User: The target is the bMERB domain of zebrafish [F-actin]-monooxygenase mical2b: KSDELKRLHRAQVIQRQLEEVEEKQRSLEEKGVALEKVLRGENGDDGSTDEAALLQTWFKLVLEKNKLSRYESELMIFAQELELEDTQSRLQQDLRRRMATEDCEKSASELVEEQNILVEIMKVVEKRDKLVSLLEEQRLKEKAEDRDLES

The starting binder is a nanobody: QVQLVESGGALVQPGGSLRLSCAASGFTFSSYSMRWYRQAPGKEREWVAGIGLFKVLKKYEDSVKGRFTISRDDARNTVYLQMNSLKPEDTAVYYCAKDEWYGGELEPAYWGQGTQVTVSS

In silico complex, binder last:
């Protein structure tokens, strides 16, 4: 079918993935709040809890929360790129339709509208390039952060 | 010329519901993401919700999540905001805007006069 339907399907997948990440983030936050209370000494039972094991669990929760936050950020970039791809496609289609008429047969306002569409297409292309750079920048930052934590 | 005309604002009681509409003209509506903003007295305008071109990519400010629903009708060049379980802190002038859904460095400057929503007893 059309490339538009493929982009719609990708958008639906991204939305489901974002919803899943949000649920996991909520679950981790609940667990983290509960564990933090225990670590701060709100347990009153002398024989109840291995503090070293709890700290290890806490560290794992923090790492998982960071991984989810990074994944969420990537999904948001993918969603915006997908929308810009679709915007560009729709604007190019509109421009091609308008260009089927000779310039001498167009009103002044029609020519201005055509030029505005061209300017918008160029803006969209530039924004798509910036999103690629943003994704690369985030991946380099994450890589540097991971080295620091592992040292 | 880009024009955005908001409507549907009213005085409602806490817990009530409203549906806001925003009629758009002067651009290829189906090619752009749309957003709702609001501005309470004495406060800065804040983002409330956004909807993408695919109508399934929707995002909400945390305080309205689960209560507000954004939607769009490309055949009518209209974006909607269904507001349920309204609270006094939702009192504001609501504006729609033409915008990219994520991370655009350029703020779109196109919005209308807004529509007043007042939630009080």
């Amino acid at each position: 079918k059309s490339d538009e339907l493929k982009r719609l399907h990708r958008a639906q997948v991204i939305q489901r993935q974002l919803e899943e990440v949000e649920e996991k983030q909520r679950s981790l936050e609940e667990k983290g709040v509960a564990l933090e209370k225990v670590l701060r000494g709100e347990n009153g039972d002398d024989g109840s809890t291995d503090e070293a094991a709890l700290l290890q669990t806490w560290f794992k929760l923090v790492l998982e929360k960071n991984k989810l936050s990074r994944y969420e950020s990537e999904l948001m970039i993918f969603a915006q790129e997908l929308e810009l791809e679709d915007t560009q496609s729709r604007l190019q289609q509109d421009l091609r339709r308008r260009m089927a008429t000779e310039d001498c047969e167009k009103s002044a306002s029609e020519l201005v509208e055509e030029q505005n569409i061209l300017v918008e297409i160029m803006k969209v292309v530039e924004k798509r390039d910036k999103l690629v750079s943003l994704l690369e920048e985030q991946r380099l930052k994450e890589k540097a952060e991971d080295r620091d934590l592992e040292s | 010329q880009v024009q955005l005309v908001e409507s549907g604002g009213a005085l409602v009681q806490p817990g009530g519901s409203l549906r806001l509409s925003c009629a758009a003209s002067g651009f290829t509506f189906s090619s752009y993401s749309m957003r709702w903003y609001r501005q309470a007295p004495g406060k800065e305008r804040e983002w409330v919700a956004g909807i993408g071109l695919f109508k399934v990519l929707k995002k909400y400010e945390d305080s309205v999540k689960g209560r507000f629903t954004i939607s769009r009708d490309d055949a009518r060049n209209t974006v909607y905001l269904q507001m349920n379980s309204l609270k006094p802190e939702d009192t504001a002038v609501y504006y729609c805007a033409k915008d990219e859904w994520y991370g655009g460095e350029l703020e779109p400057a196109y919005w209308g006069q807004g529509t007043q929503v007042t939630v009080s007893s």

Where is the site?

Model: It lies on a helical surface, within target residues 8–22, 72–94 and 117–127. Numbering is sequential along each chain, with no antibody scheme. All structures and outcomes here are computed, and none rests on an experiment. Each trial is compared with the parent sequence, the best design up to that point.

User: What does Phe54→Pro/Glu100→Ala do to the nanobody?

Model: Phe54 is in CDR2 and Glu100 in CDR3. Their partners are unknown, because the starting design cannot be placed reliably on the target. The variant ranks lower and is dropped. Its placement is also uncertain, so contacts offer no explanation.

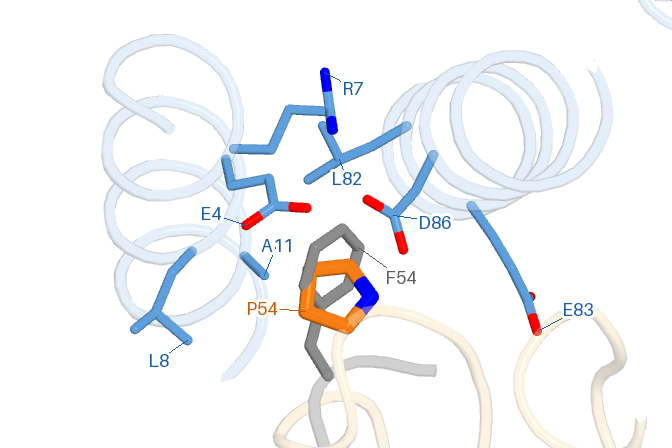
Phe54→Pro, with the old side chain gray, the new one orange, and target residues including Leu8, Ala11 and Glu83 blue. In every panel, a dashed line is a polar contact in that particular model; only those that persist from model to model count as bonds in the text.

User: And Leu53→Ser?

Model: Leu53, in CDR2, likewise has no contacts that can be trusted. The modelled interface improves, and this becomes the parent sequence. Ser53 makes a backbone hydrogen bond to target Glu83 and also hydrogen-bonds to target Asp86. A small hydroxyl group probably suits this acidic patch better than a bulky hydrocarbon.

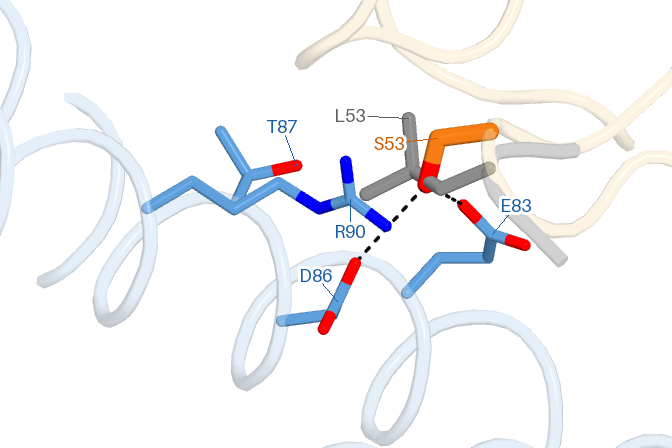
Leu53→Ser beside target Glu83, Asp86, Thr87 and Arg90.

User: What happens with Val56→Leu?

Model: Val56 in CDR2 rests against target Ala11 and Gln12. The design ranks far lower, so valine stays. No dependable pose remains, which suggests that the longer leucine does not fit so close to the helix.

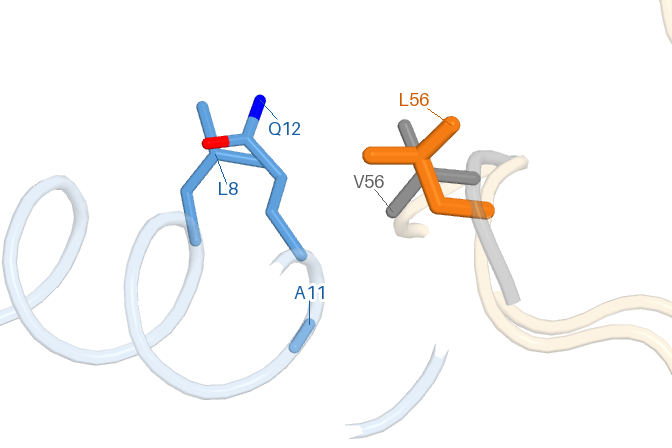
Val56→Leu near target Leu8, Ala11 and Gln12.

User: How about Leu57→Gln?

Model: Leu57, next along the loop, lies against target Ala11, Ala79 and Glu83. The modelled interface deteriorates sharply, and leucine is retained. The variant has no convincing placement, perhaps because a polar amide is a poor partner for alanine methyl groups.

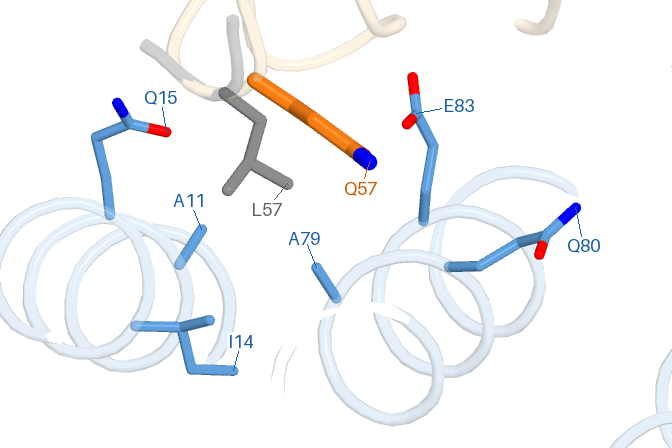
Leu57→Gln among target residues including Ala11, Ile14, Ala79 and Glu83.

User: What does Trp101→Thr do?

Model: Trp101 in CDR3 contacts target Gln80 and Glu83. The ranking is essentially unchanged, and the parent sequence stands. Thr101 hydrogen-bonds to target Gln80 and touches target Leu84. Elsewhere, binder Trp47 gains contact with target Met76, while binder Lys65 loses its salt bridge to target Glu22. Gains and losses may roughly cancel.

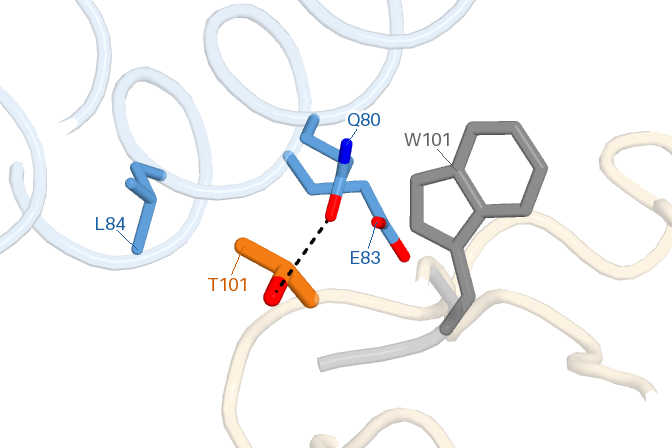
Trp101→Thr with target Gln80, Glu83 and Leu84, the old binder overlaid on the new pose.

User: And Phe54→His?

Model: In the current parent sequence, Phe54 lies against target Arg7, Leu8, Ala11, Leu82, Glu83 and Asp86. Histidine ranks higher and is carried forward. Its own packing narrows to target Leu8, but binder Ser30 gains a backbone hydrogen bond to target Arg90, and binder Leu57 reaches target Gln15. A smaller, more polar ring may suit these partly charged surroundings and let the loops settle.

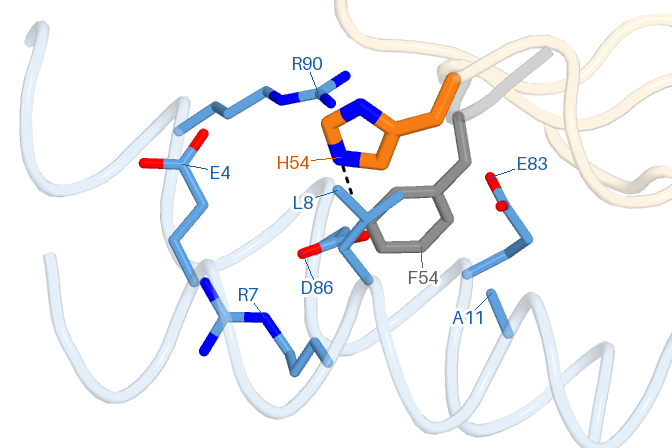
Phe54→His near target Arg7, Leu8, Ala11, Glu83 and Asp86.

User: What about Ser31→Ala/Glu100→Asp?

Model: Ser31 in CDR1 makes a backbone hydrogen bond to target Thr87 and touches target Arg90, while Glu100 leans on target Gln80. The modelled interface improves slightly, and both substitutions are kept. Ala31 preserves those contacts and adds target Leu91, a natural partner for a methyl group. Asp100 hydrogen-bonds to target Gln80 and forms a salt bridge with target Lys127, although binder Asp99 loses its own bridge to that lysine. Either substitution could account for the small gain.

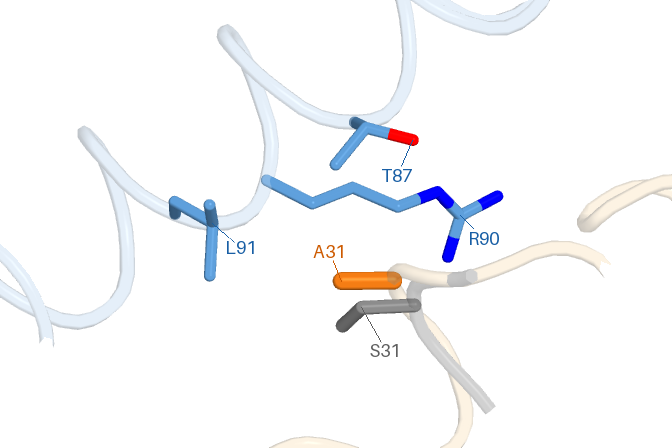
Ser31→Ala beside target Thr87, Arg90 and Leu91.

User: How does Gly52→His/Leu57→Ser fare?

Model: Gly52 in CDR2 only grazes target Glu83, whereas Leu57 now contacts target Ala11, Ile14, Gln15, Ala79 and Glu83. This pair ranks far lower and is discarded, with no reliable pose. Losing leucine's nonpolar surface would fit the earlier glutamine result, but crowding by His52 could also contribute.

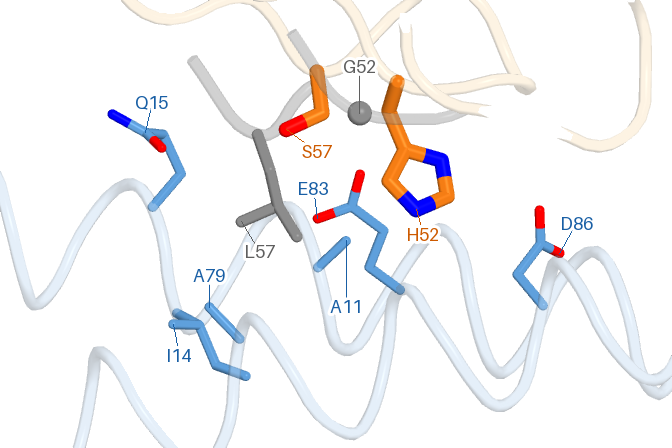
Gly52→His/Leu57→Ser with target residues including Ala11, Ile14, Ala79 and Glu83.

User: And His54→Asn/Glu105→Thr?

Model: His54 now touches target Leu8 and Asp86, and Glu105 in CDR3 has no consistent partner. The design ranks higher and becomes the parent sequence. Asn54 merely brushes the target, Thr105 has no regular contact either, and some interactions disappear, including binder Ser53's hydrogen bond to target Asp86. The contacts do not explain the gain. Less bulk at 54 or less negative charge facing an acidic site might help, but the trial cannot separate them.

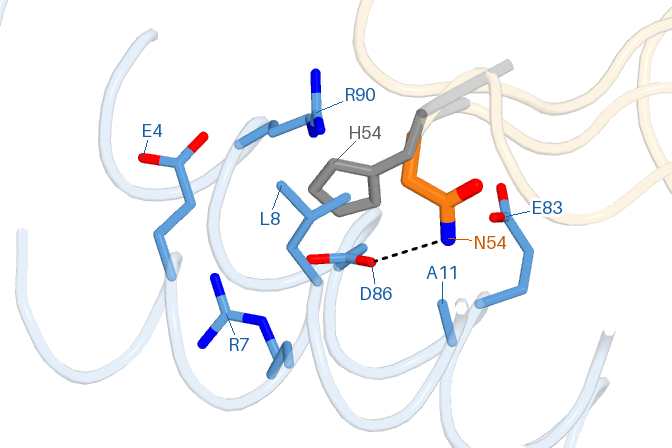
His54→Asn near target Leu8, Ala11, Glu83, Asp86 and Arg90.

User: What follows from Lys58→Tyr/Asp99→Glu?

Model: Lys58 in CDR2 has a backbone hydrogen bond to target Gln15, and Asp99 in CDR3 is again paired with target Lys127. The modelled interface probably deteriorates, so neither substitution is adopted. Tyr58 keeps the backbone bond, lies against target Gln15 and hydrogen-bonds to target Glu19. However, Glu99 has no lasting contact, and binder Lys59 loses target Glu22 and Met76. The lost salt bridges may outweigh what tyrosine adds.

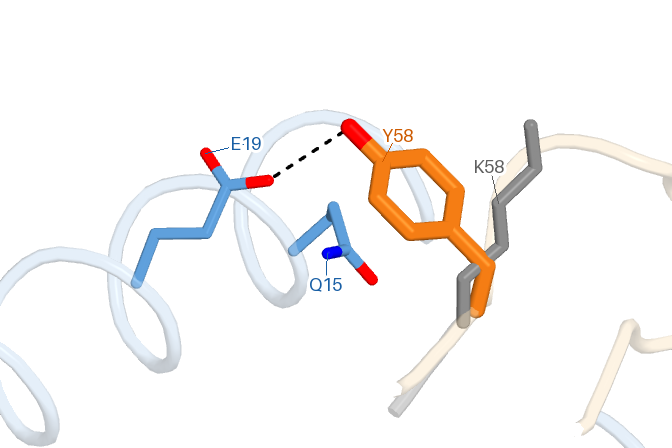
Lys58→Tyr beside target Gln15 and Glu19.

User: What about Lys55→Gly?

Model: Lys55 sits in CDR2 without a persistent target contact. The ranking holds about level, and lysine remains. Glycine finds no partner either. Binder Asn54 gains a hydrogen bond to target Glu83, while binder Lys59 loses its bridge to target Glu22. The side chain at 55 seems to matter little.

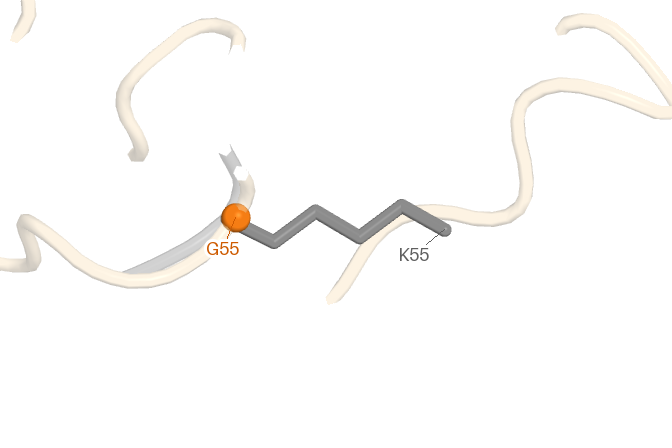
Lys55→Gly, with no target residue near enough to be drawn.

User: And Ser53→His/Trp101→Asn?

Model: Ser53 hydrogen-bonds to target Glu83 through both backbone and side chain, and Trp101 now rests on target Met76 and Ala79. The modelled interface deteriorates greatly, leaving the parent sequence in place. His53 hydrogen-bonds to target Glu83, Asp86 and Thr87, and Asn101 makes a backbone bond to target Lys127. Yet binder Tyr32 loses target Thr87, Leu91 and Glu120. The new bonds may come at the cost of displacing CDR1, though neither substitution can be blamed alone.

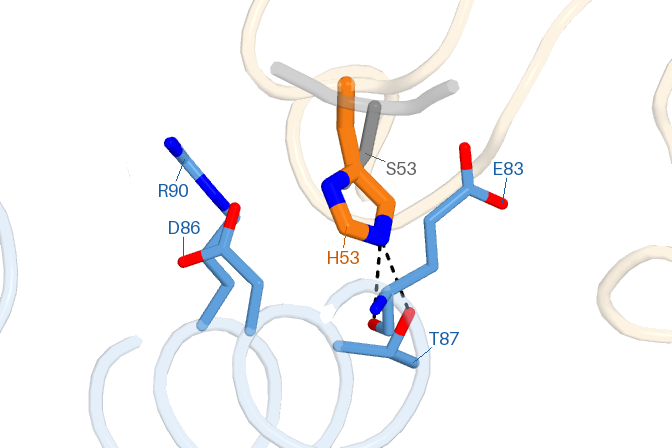
Ser53→His among target Glu83, Asp86, Thr87 and Arg90.

User: What does Trp101→His do?

Model: It replaces the same ring that covers target Met76 and Ala79. The variant ranks lower, so tryptophan stays. His101 has no stable contact, binder Ser53 loses a hydrogen bond to target Glu83, and binder Leu57 leaves target Ala79. Since threonine is tolerated in an earlier parent sequence, size alone is an unlikely explanation. Histidine may simply fail to make replacement contacts.

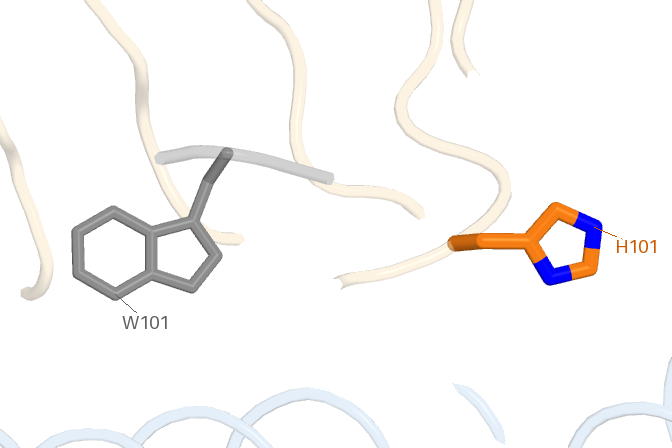
Trp101→His, with the old binder overlaid on the new pose and no target residue close enough to show.

User: How about Ser53→Leu/Asn54→Pro?

Model: Ser53 has its hydrogen bonds to target Glu83, while Asn54 only skims the surface. The result ranks far lower and is set aside. Leu53 presses against target Glu83, Asp86 and Thr87 without those bonds, and Pro54 meets target Arg7, Leu8 and Ala11. Binder Val56 loses target Ala11 and Gln12, and binder Leu57 loses target Ala79. Leucine probably suits the acidic patch poorly, as in the starting design, and proline may also distort the loop.

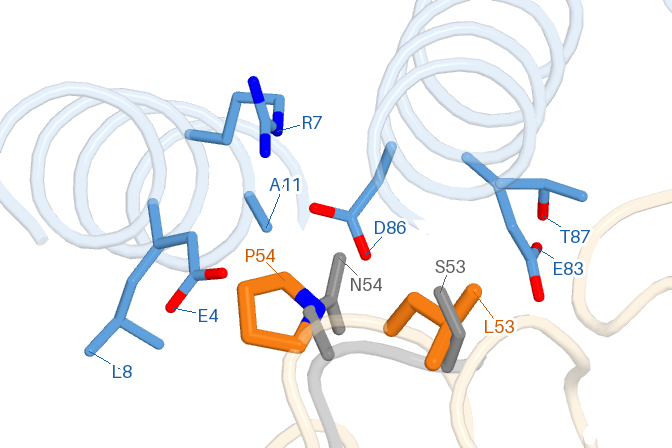
Ser53→Leu/Asn54→Pro with target residues including Arg7, Leu8, Glu83 and Asp86.

User: Which design is best overall?

Model: It carries Ser31→Ala/Leu53→Ser/Phe54→Asn/Glu100→Asp/Glu105→Thr and ranks far higher than the start, with a moderately confident predicted interface.

Its sequence is: QVQLVESGGALVQPGGSLRLSCAASGFTFSAYSMRWYRQAPGKEREWVAGIGSNKVLKKYEDSVKGRFTISRDDARNTVYLQMNSLKPEDTAVYYCAKDDWYGGTLEPAYWGQGTQVTVSS

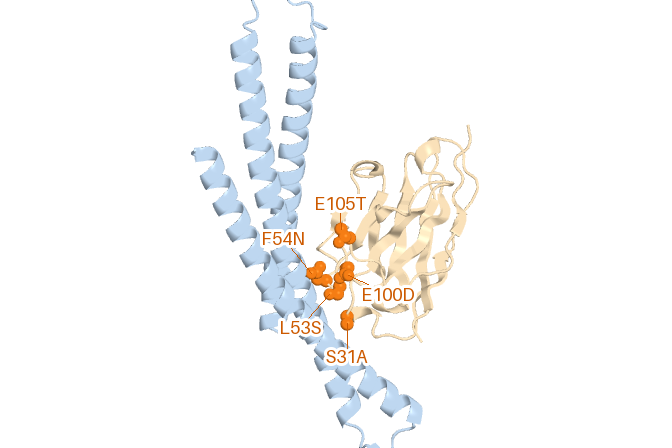
The whole final complex, with the target pale blue, the binder pale orange, and side chains that differ from the start as orange spheres.

User: What does this target want from a binder?

Model: In CDR2, the predictions favor a small hydrogen-bonding serine at 53, facing target Glu83. They also favor closely fitting nonpolar side chains, with Val56 against target Leu8, Ala11 and Gln12, and Leu57 against target Ala11 and Ala79. At 54, they prefer something smaller and more polar than phenylalanine.

Around that core, binder Ala31 and Tyr32 cover target Leu91, and binder Trp101 and Tyr102 cover target Met76. Complementary charges flank it, with binder Lys59 and Lys65 pairing with target Glu22, and binder Asp99 and Asp100 with target Lys127. Most of these surrounding contacts are not tested individually.

The predictions disfavor leucine at 53 or 56, a polar residue at 57, and histidine at 101. Histidine at 52 or 53 and proline at 54 are also suspect, though they appear only in paired substitutions. Overall, the models favor a compact, well-fitted CDR2 over added contacts that disturb the rest of the interface.